Shaping an antibody Fv against lipoate--protein ligase

The starting design is an antibody Fv that sits over a helix near the C-terminus of its target, reaching a strand near the N-terminus as well. The target is lipoate--protein ligase from Methanomassiliicoccales, possibly just one domain of it.

Target sequence: MERRVRVAGGKTLVLDVDCQGEEVVRIRISGDFFFYPEEGLAKLESFLVEEKVWKANDPGAIIADYLSENDLRAVGFGPSDLAFLLRGSKC

Starting design: VH: QITLKESGPTLVKPTQTLTLTCTVSGFSLASYYMNWIRQPPGKALEWLGVIGESGLELYNAAFMSRLTITKDNSKNQVVLTMNNMDPVDTATYYCARMSDENNYYALDYWGQGTLVTVSS VL: DIQMTQSPSSLSASVGDRVTITCKASQDIDSYVAWYQQKPGKAPKLLIYDASTRATGVPDRFSGSGYGTDFTFTISSLQPEDIATYFCQQIDDPVITFGQGTKLEIK

A model of the two together, with the target as the first chain:
Amino acid sequence: MERRVRVAGGKTLVLDVDCQGEEVVRIRISGDFFFYPEEGLAKLESFLVEEKVWKANDPGAIIADYLSENDLRAVGFGPSDLAFLLRGSKC
Amino acid sequence: QITLKESGPTLVKPTQTLTLTCTVSGFSLASYYMNWIRQPPGKALEWLGVIGESGLELYNAAFMSRLTITKDNSKNQVVLTMNNMDPVDTATYYCARMSDENNYYALDYWGQGTLVTVSS
Amino acid sequence: DIQMTQSPSSLSASVGDRVTITCKASQDIDSYVAWYQQKPGKAPKLLIYDASTRATGVPDRFSGSGYGTDFTFTISSLQPEDIATYFCQQIDDPVITFGQGTKLEIK
Repeated sequence: MERRVRVAGGKTLVLDVDCQGEEVVRIRISGDFFFYPEEGLAKLESFLVEEKVWKANDPGAIIADYLSENDLRAVGFGPSDLAFLLRGSKC
Repeated sequence: QITLKESGPTLVKPTQTLTLTCTVSGFSLASYYMNWIRQPPGKALEWLGVIGESGLELYNAAFMSRLTITKDNSKNQVVLTMNNMDPVDTATYYCARMSDENNYYALDYWGQGTLVTVSS
Repeated sequence: DIQMTQSPSSLSASVGDRVTITCKASQDIDSYVAWYQQKPGKAPKLLIYDASTRATGVPDRFSGSGYGTDFTFTISSLQPEDIATYFCQQIDDPVITFGQGTKLEIK
């Protein structure tokens, strides 16, 4: 499953959700953004799957806290944009 | 008390550009995703698009080439701009607030709607 | 896009009757369906979300059920003020889609 949106400045944010049967096994975040440090993006992607963040009460807050606690920074999208794309993720 | 109100009613000629303004009160526009939906006379609802708090935009693919949604949080206004209007675009147009509940894209509050007539 | 197929297209019933309307999703959407009431000349009003949760102020006679692809909306005892068109909406995907509507009339 792929979801694509435009964010601030006309930039693109893309979310890809991979499934094995009914289980979400991978989430990929791509598009027109910078992520610091670069290796942190894969960690965020894994965190989203492991904690099933899209099922949480406030996914945006969870994402924001994760970025802050792990000294991660995204330029080109915010936690609320990612949370919006994550709503209702499943297989 | 939450309210949404669309401008109009509006009469436009074919090929002209439609501009509709939704004015909201009773909630912080900055914190909510706002949608435009239309309903041709006697027909089903058609979702047009959504604009979010960070400038996130998503449009129905059928309309995206001629559709722009903007918002001004300081004025409590959401604006729909739709180019190259055609008689088939005659409909009642609604603005609607998206629920802030997680995992849901439900539309919890709607404006009263405004009739847009496109005729030659 | 997720298609929502609603049935019946129209329905005529008597006051006090139990009325059932169905929606079928083109893919599994878990419980992520909403139901709206649209009275003549008025905007839609959210009645049910998450398949079975009533919105604030919605009378108990309105209920919903279902999971996966098949969803049911029920009015347990039809009242005269329930004349309206009823729509389902999938709330699973941000590309919003609606059922075509069911026009409910009182005999």

All structures, and all judgments of whether a change strengthens, weakens or preserves binding, are computed rather than measured. Binder residues carry H: for the heavy chain or L: for the light, and unprefixed residues belong to the target. Numbering is sequential along each chain, not an antibody scheme.

H:Tyr33, H:Met98, H:Tyr105 and L:Pro94 gather around Phe84 on the helix. In CDR-H2, H:Glu53 and H:Ser54 hydrogen-bond to Ser80, while H:Leu56 and H:Leu58 cover Val5 on the strand and H:Glu57 pairs with Arg6. CDR-H3 reaches Trp54, Asn57 and Arg87. L:Asp92 and L:Asp93 form salt bridges with Lys90 and Arg3, respectively. Each round begins from the best design so far, called the reference.

Round 1 changes H:tyrosine 59 to glutamine and H:asparagine 102 to tyrosine. The variant is predicted to perform worse than the reference. H:Tyr59 only grazes Arg6, but H:Asn102 rests against Asn57 and hydrogen-bonds to its backbone, a short-range contact that a bulky ring may struggle to reproduce. The variant cannot be placed reliably, so this remains a guess.

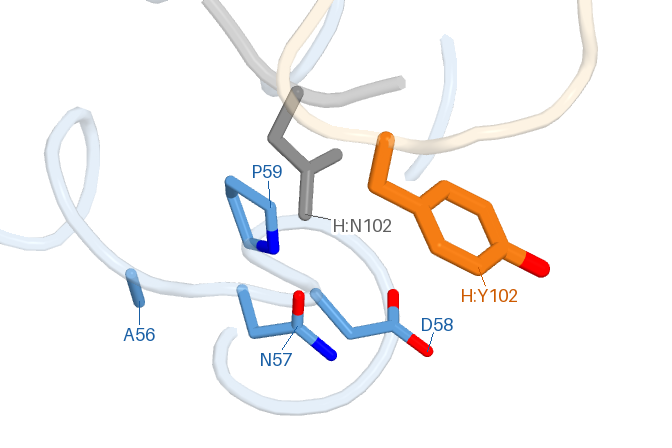
H:asparagine 102 to tyrosine near Asn57 and Pro59, with the old side chain gray, the new one orange and target residues blue. These views use one predicted model apiece and draw its polar contacts as dashes; the discussion ignores those that don't recur across predictions.

Round 2 changes H:methionine 98 to tyrosine and H:asparagine 103 to glutamate. Predicted affinity is maintained. Tyrosine lies against Phe84 as methionine does, while glutamate gives up a hydrogen bond to the Trp54 backbone and merely brushes Asn57. Elsewhere, new bonds to Asp81 and Arg6 may offset lost ones to Arg87 and Phe84. The starting design remains the reference.

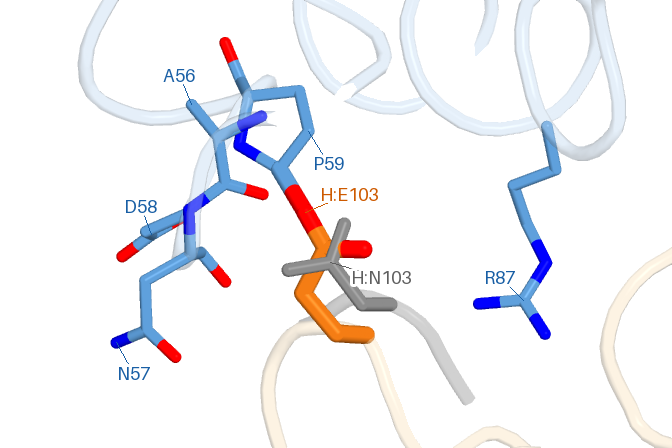
H:asparagine 103 to glutamate near Asn57, Pro59 and Arg87, with the old binder overlaid on the new pose.

Round 3 changes H:tyrosine 33 to histidine, H:glutamate 53 to proline, H:serine 54 to glutamate and L:isoleucine 91 to threonine. The takeaway is that modelled binding improves greatly. H:His33 keeps the contact with Phe84 and hydrogen-bonds to Asp81 instead of the Ser80 backbone. Proline surrenders a bond to Ser80, but H:Glu54 bonds to that side chain and to the backbone of Gly78, Ser80 and Asp81.

The first turn of a helix exposes backbone NH groups that suit a carboxylate, which may outweigh repulsion from nearby Asp81. The backbones of H:Gly55 and H:Leu56 also gain bonds to Asp81, and that of L:Thr91 bonds to Arg87, where isoleucine has no lasting contact. The four substitutions share the credit and all enter the reference.

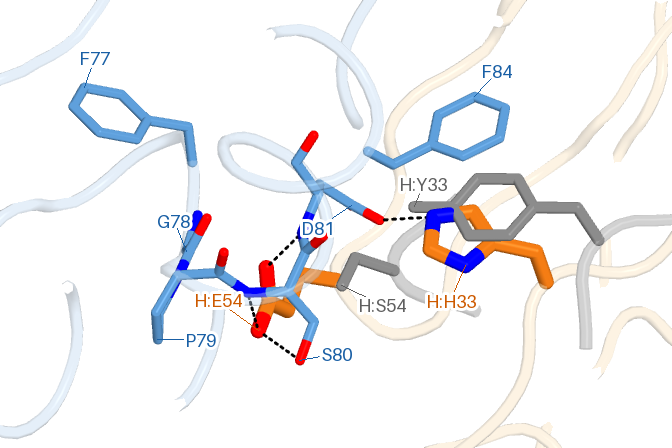
H:serine 54 to glutamate and H:tyrosine 33 to histidine, with Gly78, Ser80, Asp81 and Phe84.

Round 4 changes H:aspartate 100 to proline and H:alanine 106 to proline. Compared with the reference, this produces tighter predicted binding. Neither original residue holds the target, and of the prolines only H:Pro100 even skims it, at Asn57. L:Asp92 gains a backbone bond with Gly88, while packing on Pro79 and Arg6 thins. Proline restricts backbone motion, so the pair may steady CDR-H3 in a useful shape. Both are carried forward.

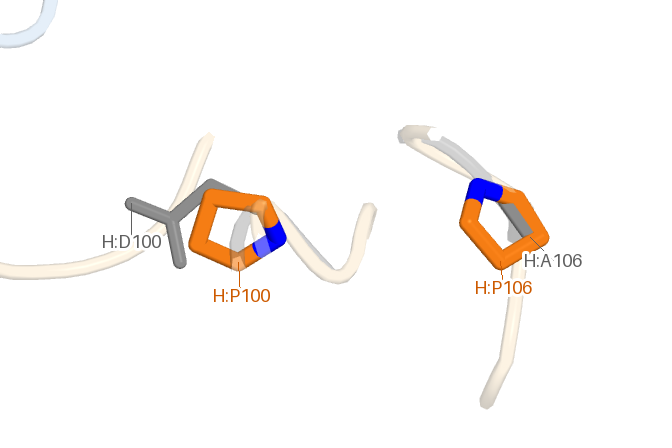
H:aspartate 100 to proline and H:alanine 106 to proline, with no target residue close enough to draw.

Round 5 changes H:tyrosine 104 to leucine and L:isoleucine 96 to threonine. The variant's computed affinity is higher than the reference's. Leucine, like tyrosine, scarcely meets Arg87, neither residue at L:96 engages the target, and H:Leu56 slips off Phe84. The contacts do not explain the gain. Both substitutions join the reference.

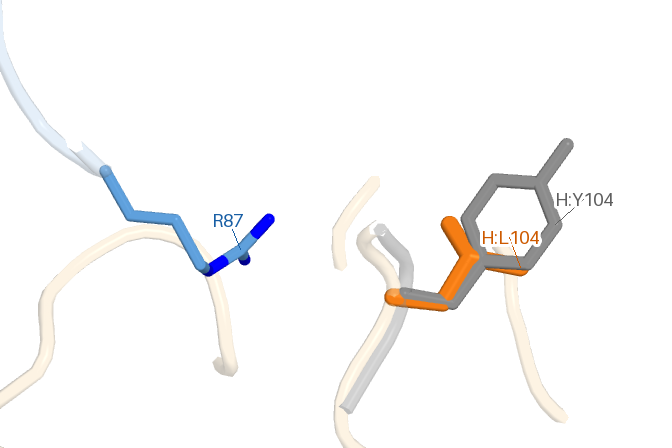
H:tyrosine 104 to leucine beside Arg87.

Round 6 changes H:histidine 33 to tyrosine, H:proline 53 to glutamine, H:asparagine 102 to glycine and H:leucine 104 to serine. These are expected to leave the Fv binding less tightly. Tyrosine bonds to both Ser80 and Asp81, and glutamine to Ser80, but H:Glu54 loses its bond to the Ser80 side chain. The two CDR-H3 positions have little contact before or after, though neighbouring H:Asn103 stops leaning on Asn57. New hydrogen bonds may bring no benefit when they displace existing ones. The reference stays.

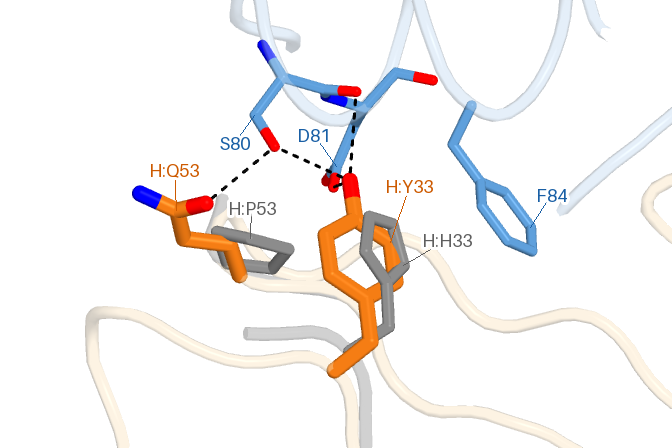
H:histidine 33 to tyrosine and H:proline 53 to glutamine, with Ser80, Asp81 and Phe84.

Round 7 changes H:leucine 56 to glutamate and L:aspartate 92 to tyrosine. The variant is predicted to perform far worse and is dropped. Leucine fits against nonpolar Val5 and Leu85, whereas glutamate leaves both and lies against Phe77 and acidic Asp81. Tyrosine still touches Lys90 but cannot form the salt bridge. Losing either the hydrophobic contact or the charge pair could account for the decline.

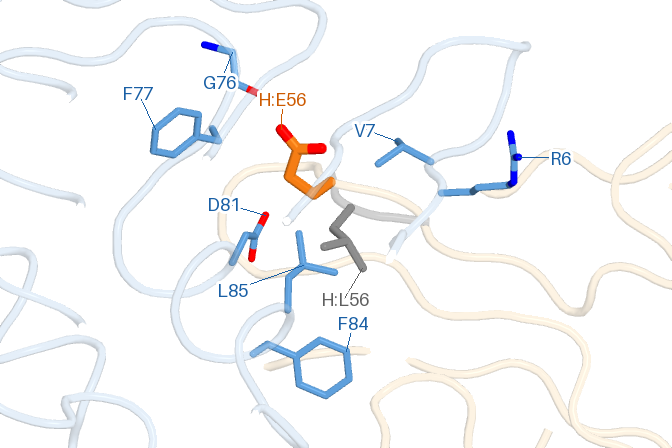
H:leucine 56 to glutamate among Phe77, Asp81, Phe84 and Leu85.

Round 8 changes H:histidine 33 to tyrosine and H:proline 53 to glutamate, restoring two starting residues. Predicted affinity worsens. Both restored side chains bond to Ser80, and again H:Glu54 loses its own bond to that hydroxyl. Histidine and proline, which stay in the reference, are thus favored as a pair, perhaps because they leave Ser80 free for H:Glu54.

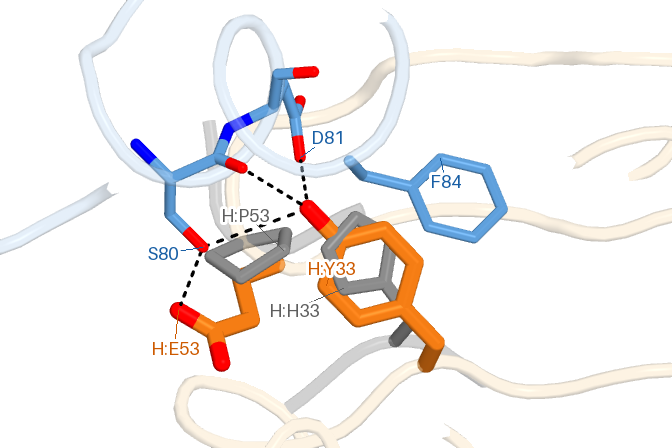
H:histidine 33 to tyrosine and H:proline 53 to glutamate, with Ser80, Asp81 and Phe84.

Round 9 changes H:histidine 33 to phenylalanine, H:leucine 58 to phenylalanine, H:methionine 98 to glutamine and H:leucine 104 to aspartate. The upshot is that modelled binding deteriorates sharply. H:Phe33 still meets Phe84 but has no polar group for Asp81, and glutamine largely loses methionine's contact with Phe84. H:Phe58 keeps Val5 and adds Phe84, apparently without compensating, while H:104 stays marginal to Arg87. None is kept.

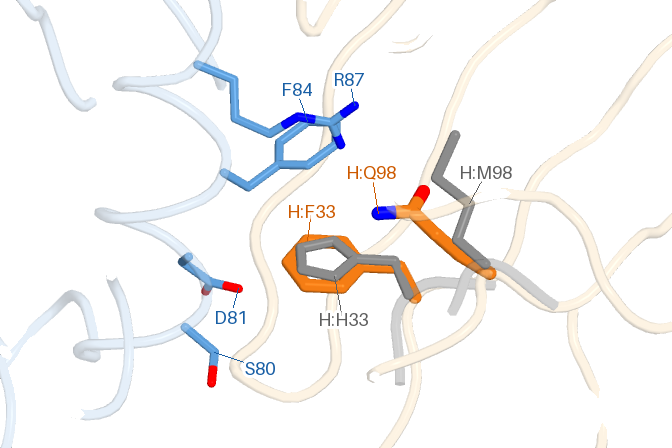
H:histidine 33 to phenylalanine and H:methionine 98 to glutamine, with Ser80, Asp81, Phe84 and Arg87.

Round 10 changes H:glycine 52 to arginine and H:glutamate 57 to glutamine. This produces much looser predicted binding, and the reference stands. H:Gly52 lies at the edge of Asp81, and H:Glu57 pairs with Arg6 backbone to backbone. With no trustworthy pose for the variant, we can only suppose that arginine crowds the loop or that a negative charge near Arg6 is missed.

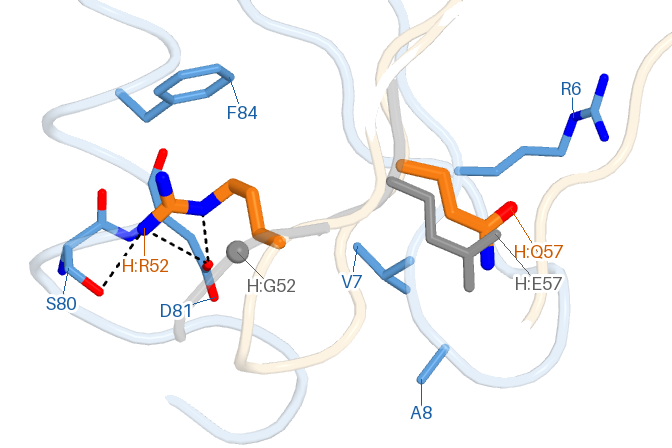
H:glutamate 57 to glutamine and H:glycine 52 to arginine, with Arg6, Ser80, Asp81 and Phe84.

Round 11 returns H:glutamate 54 to serine and H:proline 106 to alanine. Computed affinity is much lower than the reference's. Serine reaches Phe77 and Gly78 but lacks glutamate's bonds to Ser80 and to the Asp81 backbone, and H:His33 lets go of Asp81. H:106 makes no steady contact either way. This supports a role for glutamate at the start of the helix, although a more flexible CDR-H3 may contribute. Neither reversal is kept.

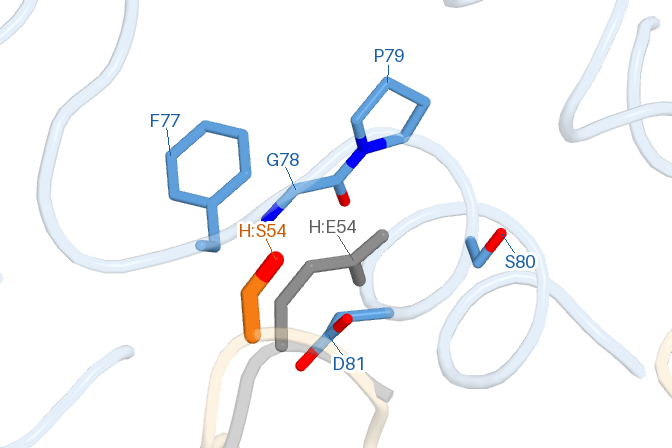
H:glutamate 54 to serine beside the stretch from Phe77 to Asp81.

Round 12 changes H:leucine 56 to glycine, H:leucine 58 to serine, H:tyrosine 105 to alanine and L:aspartate 30 to glutamate. These are expected to leave the Fv binding far less tightly. The heavy-chain substitutions strip away side chains covering Val5, Leu85, Phe84 and Arg87, while the light-chain one preserves the charge that pairs with Lys90. Lost packing is a plausible cause, but no dependable pose emerges. The reference is unchanged.

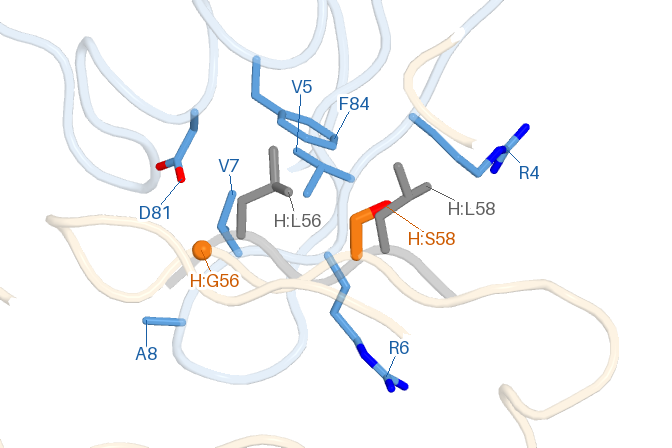
H:leucine 56 to glycine and H:leucine 58 to serine, with Val5, Arg6, Asp81 and Phe84.

Round 13 changes H:glutamate 54 to asparagine and L:aspartate 92 to leucine. In the model, the variant performs far worse and is set aside. Asparagine bonds to the Ser80 side chain but not to the helix backbone. Leucine retains the backbone bond with Gly88 and forfeits the Lys90 salt bridge. Both sites stay in contact, suggesting that one or both carboxylates matter in themselves.

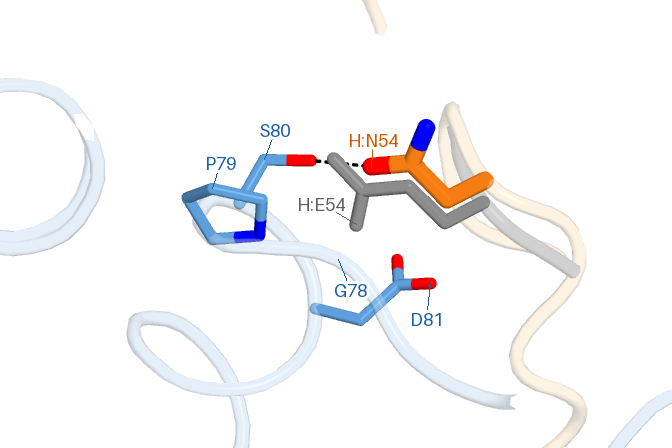
H:glutamate 54 to asparagine beside Gly78, Pro79, Ser80 and Asp81.

Round 14 changes H:glycine 55 to serine, H:leucine 56 to glutamate, H:tyrosine 105 to alanine and L:aspartate 92 to proline. Predicted affinity worsens greatly, and none is adopted. The new arrangement is uncertain, but the substitutions alter a glycine bonded to Asp81, remove side chains covering Val5, Leu85 and Phe84, and take a charged partner from Lys90. Several of these costs may add together.

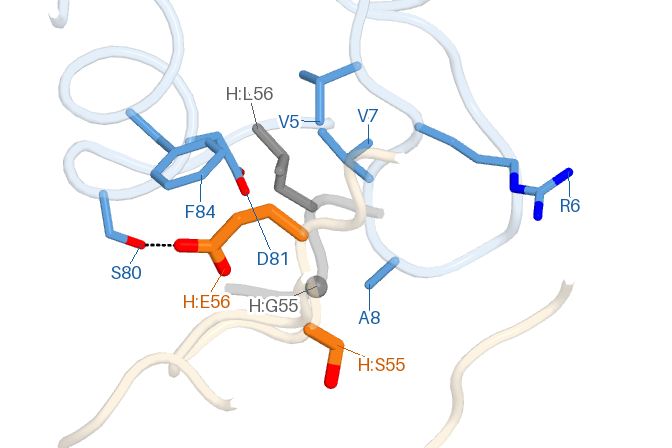
H:leucine 56 to glutamate and H:glycine 55 to serine, with Val5, Ser80, Asp81 and Phe84.

Round 15 changes H:leucine 56 to tyrosine and L:aspartate 93 to tryptophan. The takeaway is that computed binding deteriorates steeply. Tyrosine keeps the backbone bond to Asp81 but trades Val5 and Leu85 for Lys11 and Leu13. Tryptophan settles against Val5 and Gly88 at the price of the Arg3 salt bridge, and L:Pro94 also loses Arg3. Extra bulk seems a poor exchange for matched shape and charge, and the reference stays.

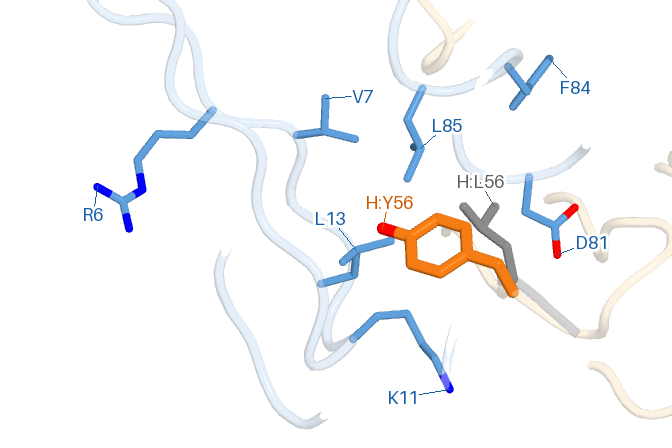
H:leucine 56 to tyrosine among Lys11, Leu13, Asp81 and Leu85.

Round 16 changes H:histidine 33 to lysine and H:leucine 56 to asparagine. The pair produces far looser predicted binding and is discarded. Lysine could in principle pair with Asp81, but it lacks histidine's ring for Phe84, and polar asparagine is an unlikely match for Val5 and Leu85. There is no reliable pose in which to check either idea.

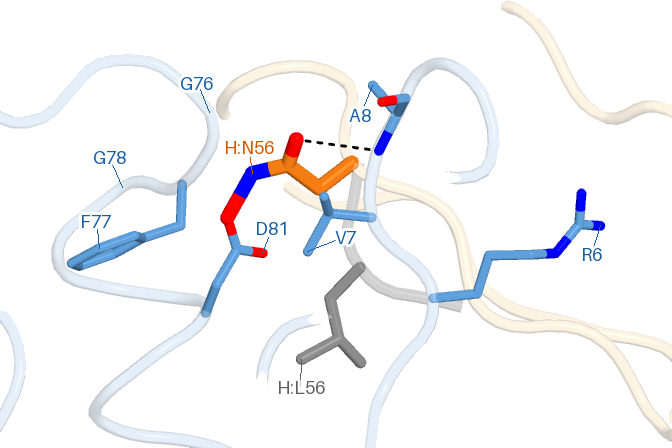
H:leucine 56 to asparagine near Val7, Phe77 and Asp81.

Round 17 changes H:valine 50 to isoleucine, H:proline 53 to lysine, H:glutamate 54 to lysine and L:tyrosine 32 to tryptophan. Modelled affinity is far lower, so the reference holds. There, H:Val50 touches Phe84, H:Pro53 rests on Ser80 and L:Tyr32 grazes Arg87. Two lysines would bring positive charge to the helix end that accepts H:Glu54, a likely mismatch, though the variant's placement is unresolved.

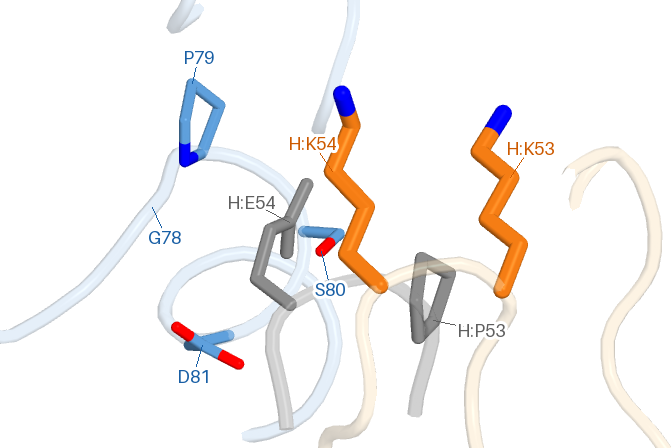
H:glutamate 54 to lysine and H:proline 53 to lysine, beside the stretch from Gly78 to Asp81.

Round 18 changes H:glycine 55 to asparagine and H:asparagine 103 to tyrosine. These are expected to leave the Fv binding less tightly. H:55 keeps its backbone bond to Asp81. Tyrosine spreads over Trp54, Pro59, Ala83 and Arg87 and finds new hydrogen bonds, but loses those H:Asn103 makes to the backbone of Trp54, Ala56 and Asn57. That exchange, or the loss of glycine's flexibility, may be responsible. Neither substitution is kept.

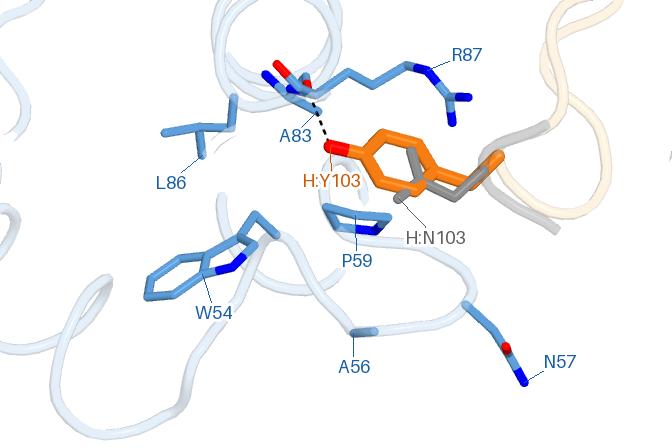
H:asparagine 103 to tyrosine among Trp54, Asn57, Pro59, Ala83 and Arg87.

The best design overall is the reference from round 5, predicted to bind far better than the start, with a confidently modelled interface. It carries H:His33, H:Pro53, H:Glu54, H:Pro100, H:Leu104, H:Pro106, L:Thr91 and L:Thr96.

Final design: VH: QITLKESGPTLVKPTQTLTLTCTVSGFSLASYHMNWIRQPPGKALEWLGVIGPEGLELYNAAFMSRLTITKDNSKNQVVLTMNNMDPVDTATYYCARMSPENNLYPLDYWGQGTLVTVSS VL: DIQMTQSPSSLSASVGDRVTITCKASQDIDSYVAWYQQKPGKAPKLLIYDASTRATGVPDRFSGSGYGTDFTFTISSLQPEDIATYFCQQTDDPVTTFGQGTKLEIK

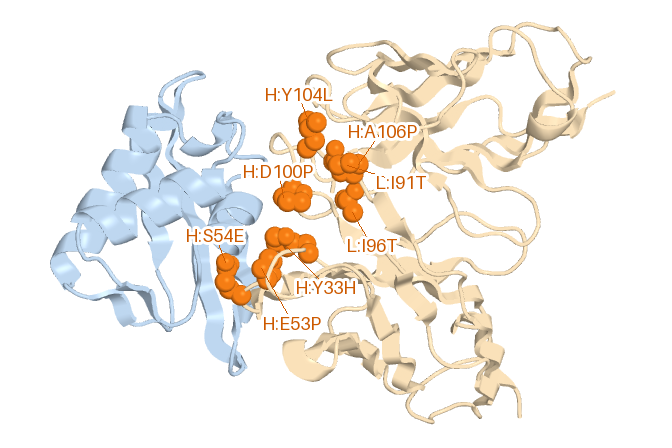
The whole final complex, with the target pale blue, the binder pale orange and side chains that differ from the start as orange spheres.

Because substitutions always come in groups, preferences at single positions are inferences. Around Ser80 and Asp81, the predictions favor glutamate at H:54 to meet the helix backbone, flanked by proline at H:53 and glycine at H:55, with histidine at H:33 spanning Asp81 and Phe84. They favor leucines at H:56 and H:58 over the Val5 and Leu85 patch, and H:Val50, H:Met98, H:Tyr105 and L:Pro94 around Phe84. At the rim, they favor a small amide at H:103 and acidic residues at L:30, L:92 and L:93 facing Lys90 and Arg3, with prolines at H:100 and H:106 possibly bracing CDR-H3.

The predictions disfavor designs with a polar, tiny or aromatic residue at H:56, positive charge at H:52 to H:54, less nonpolar cover on Phe84, or light-chain salt bridges traded for bulk.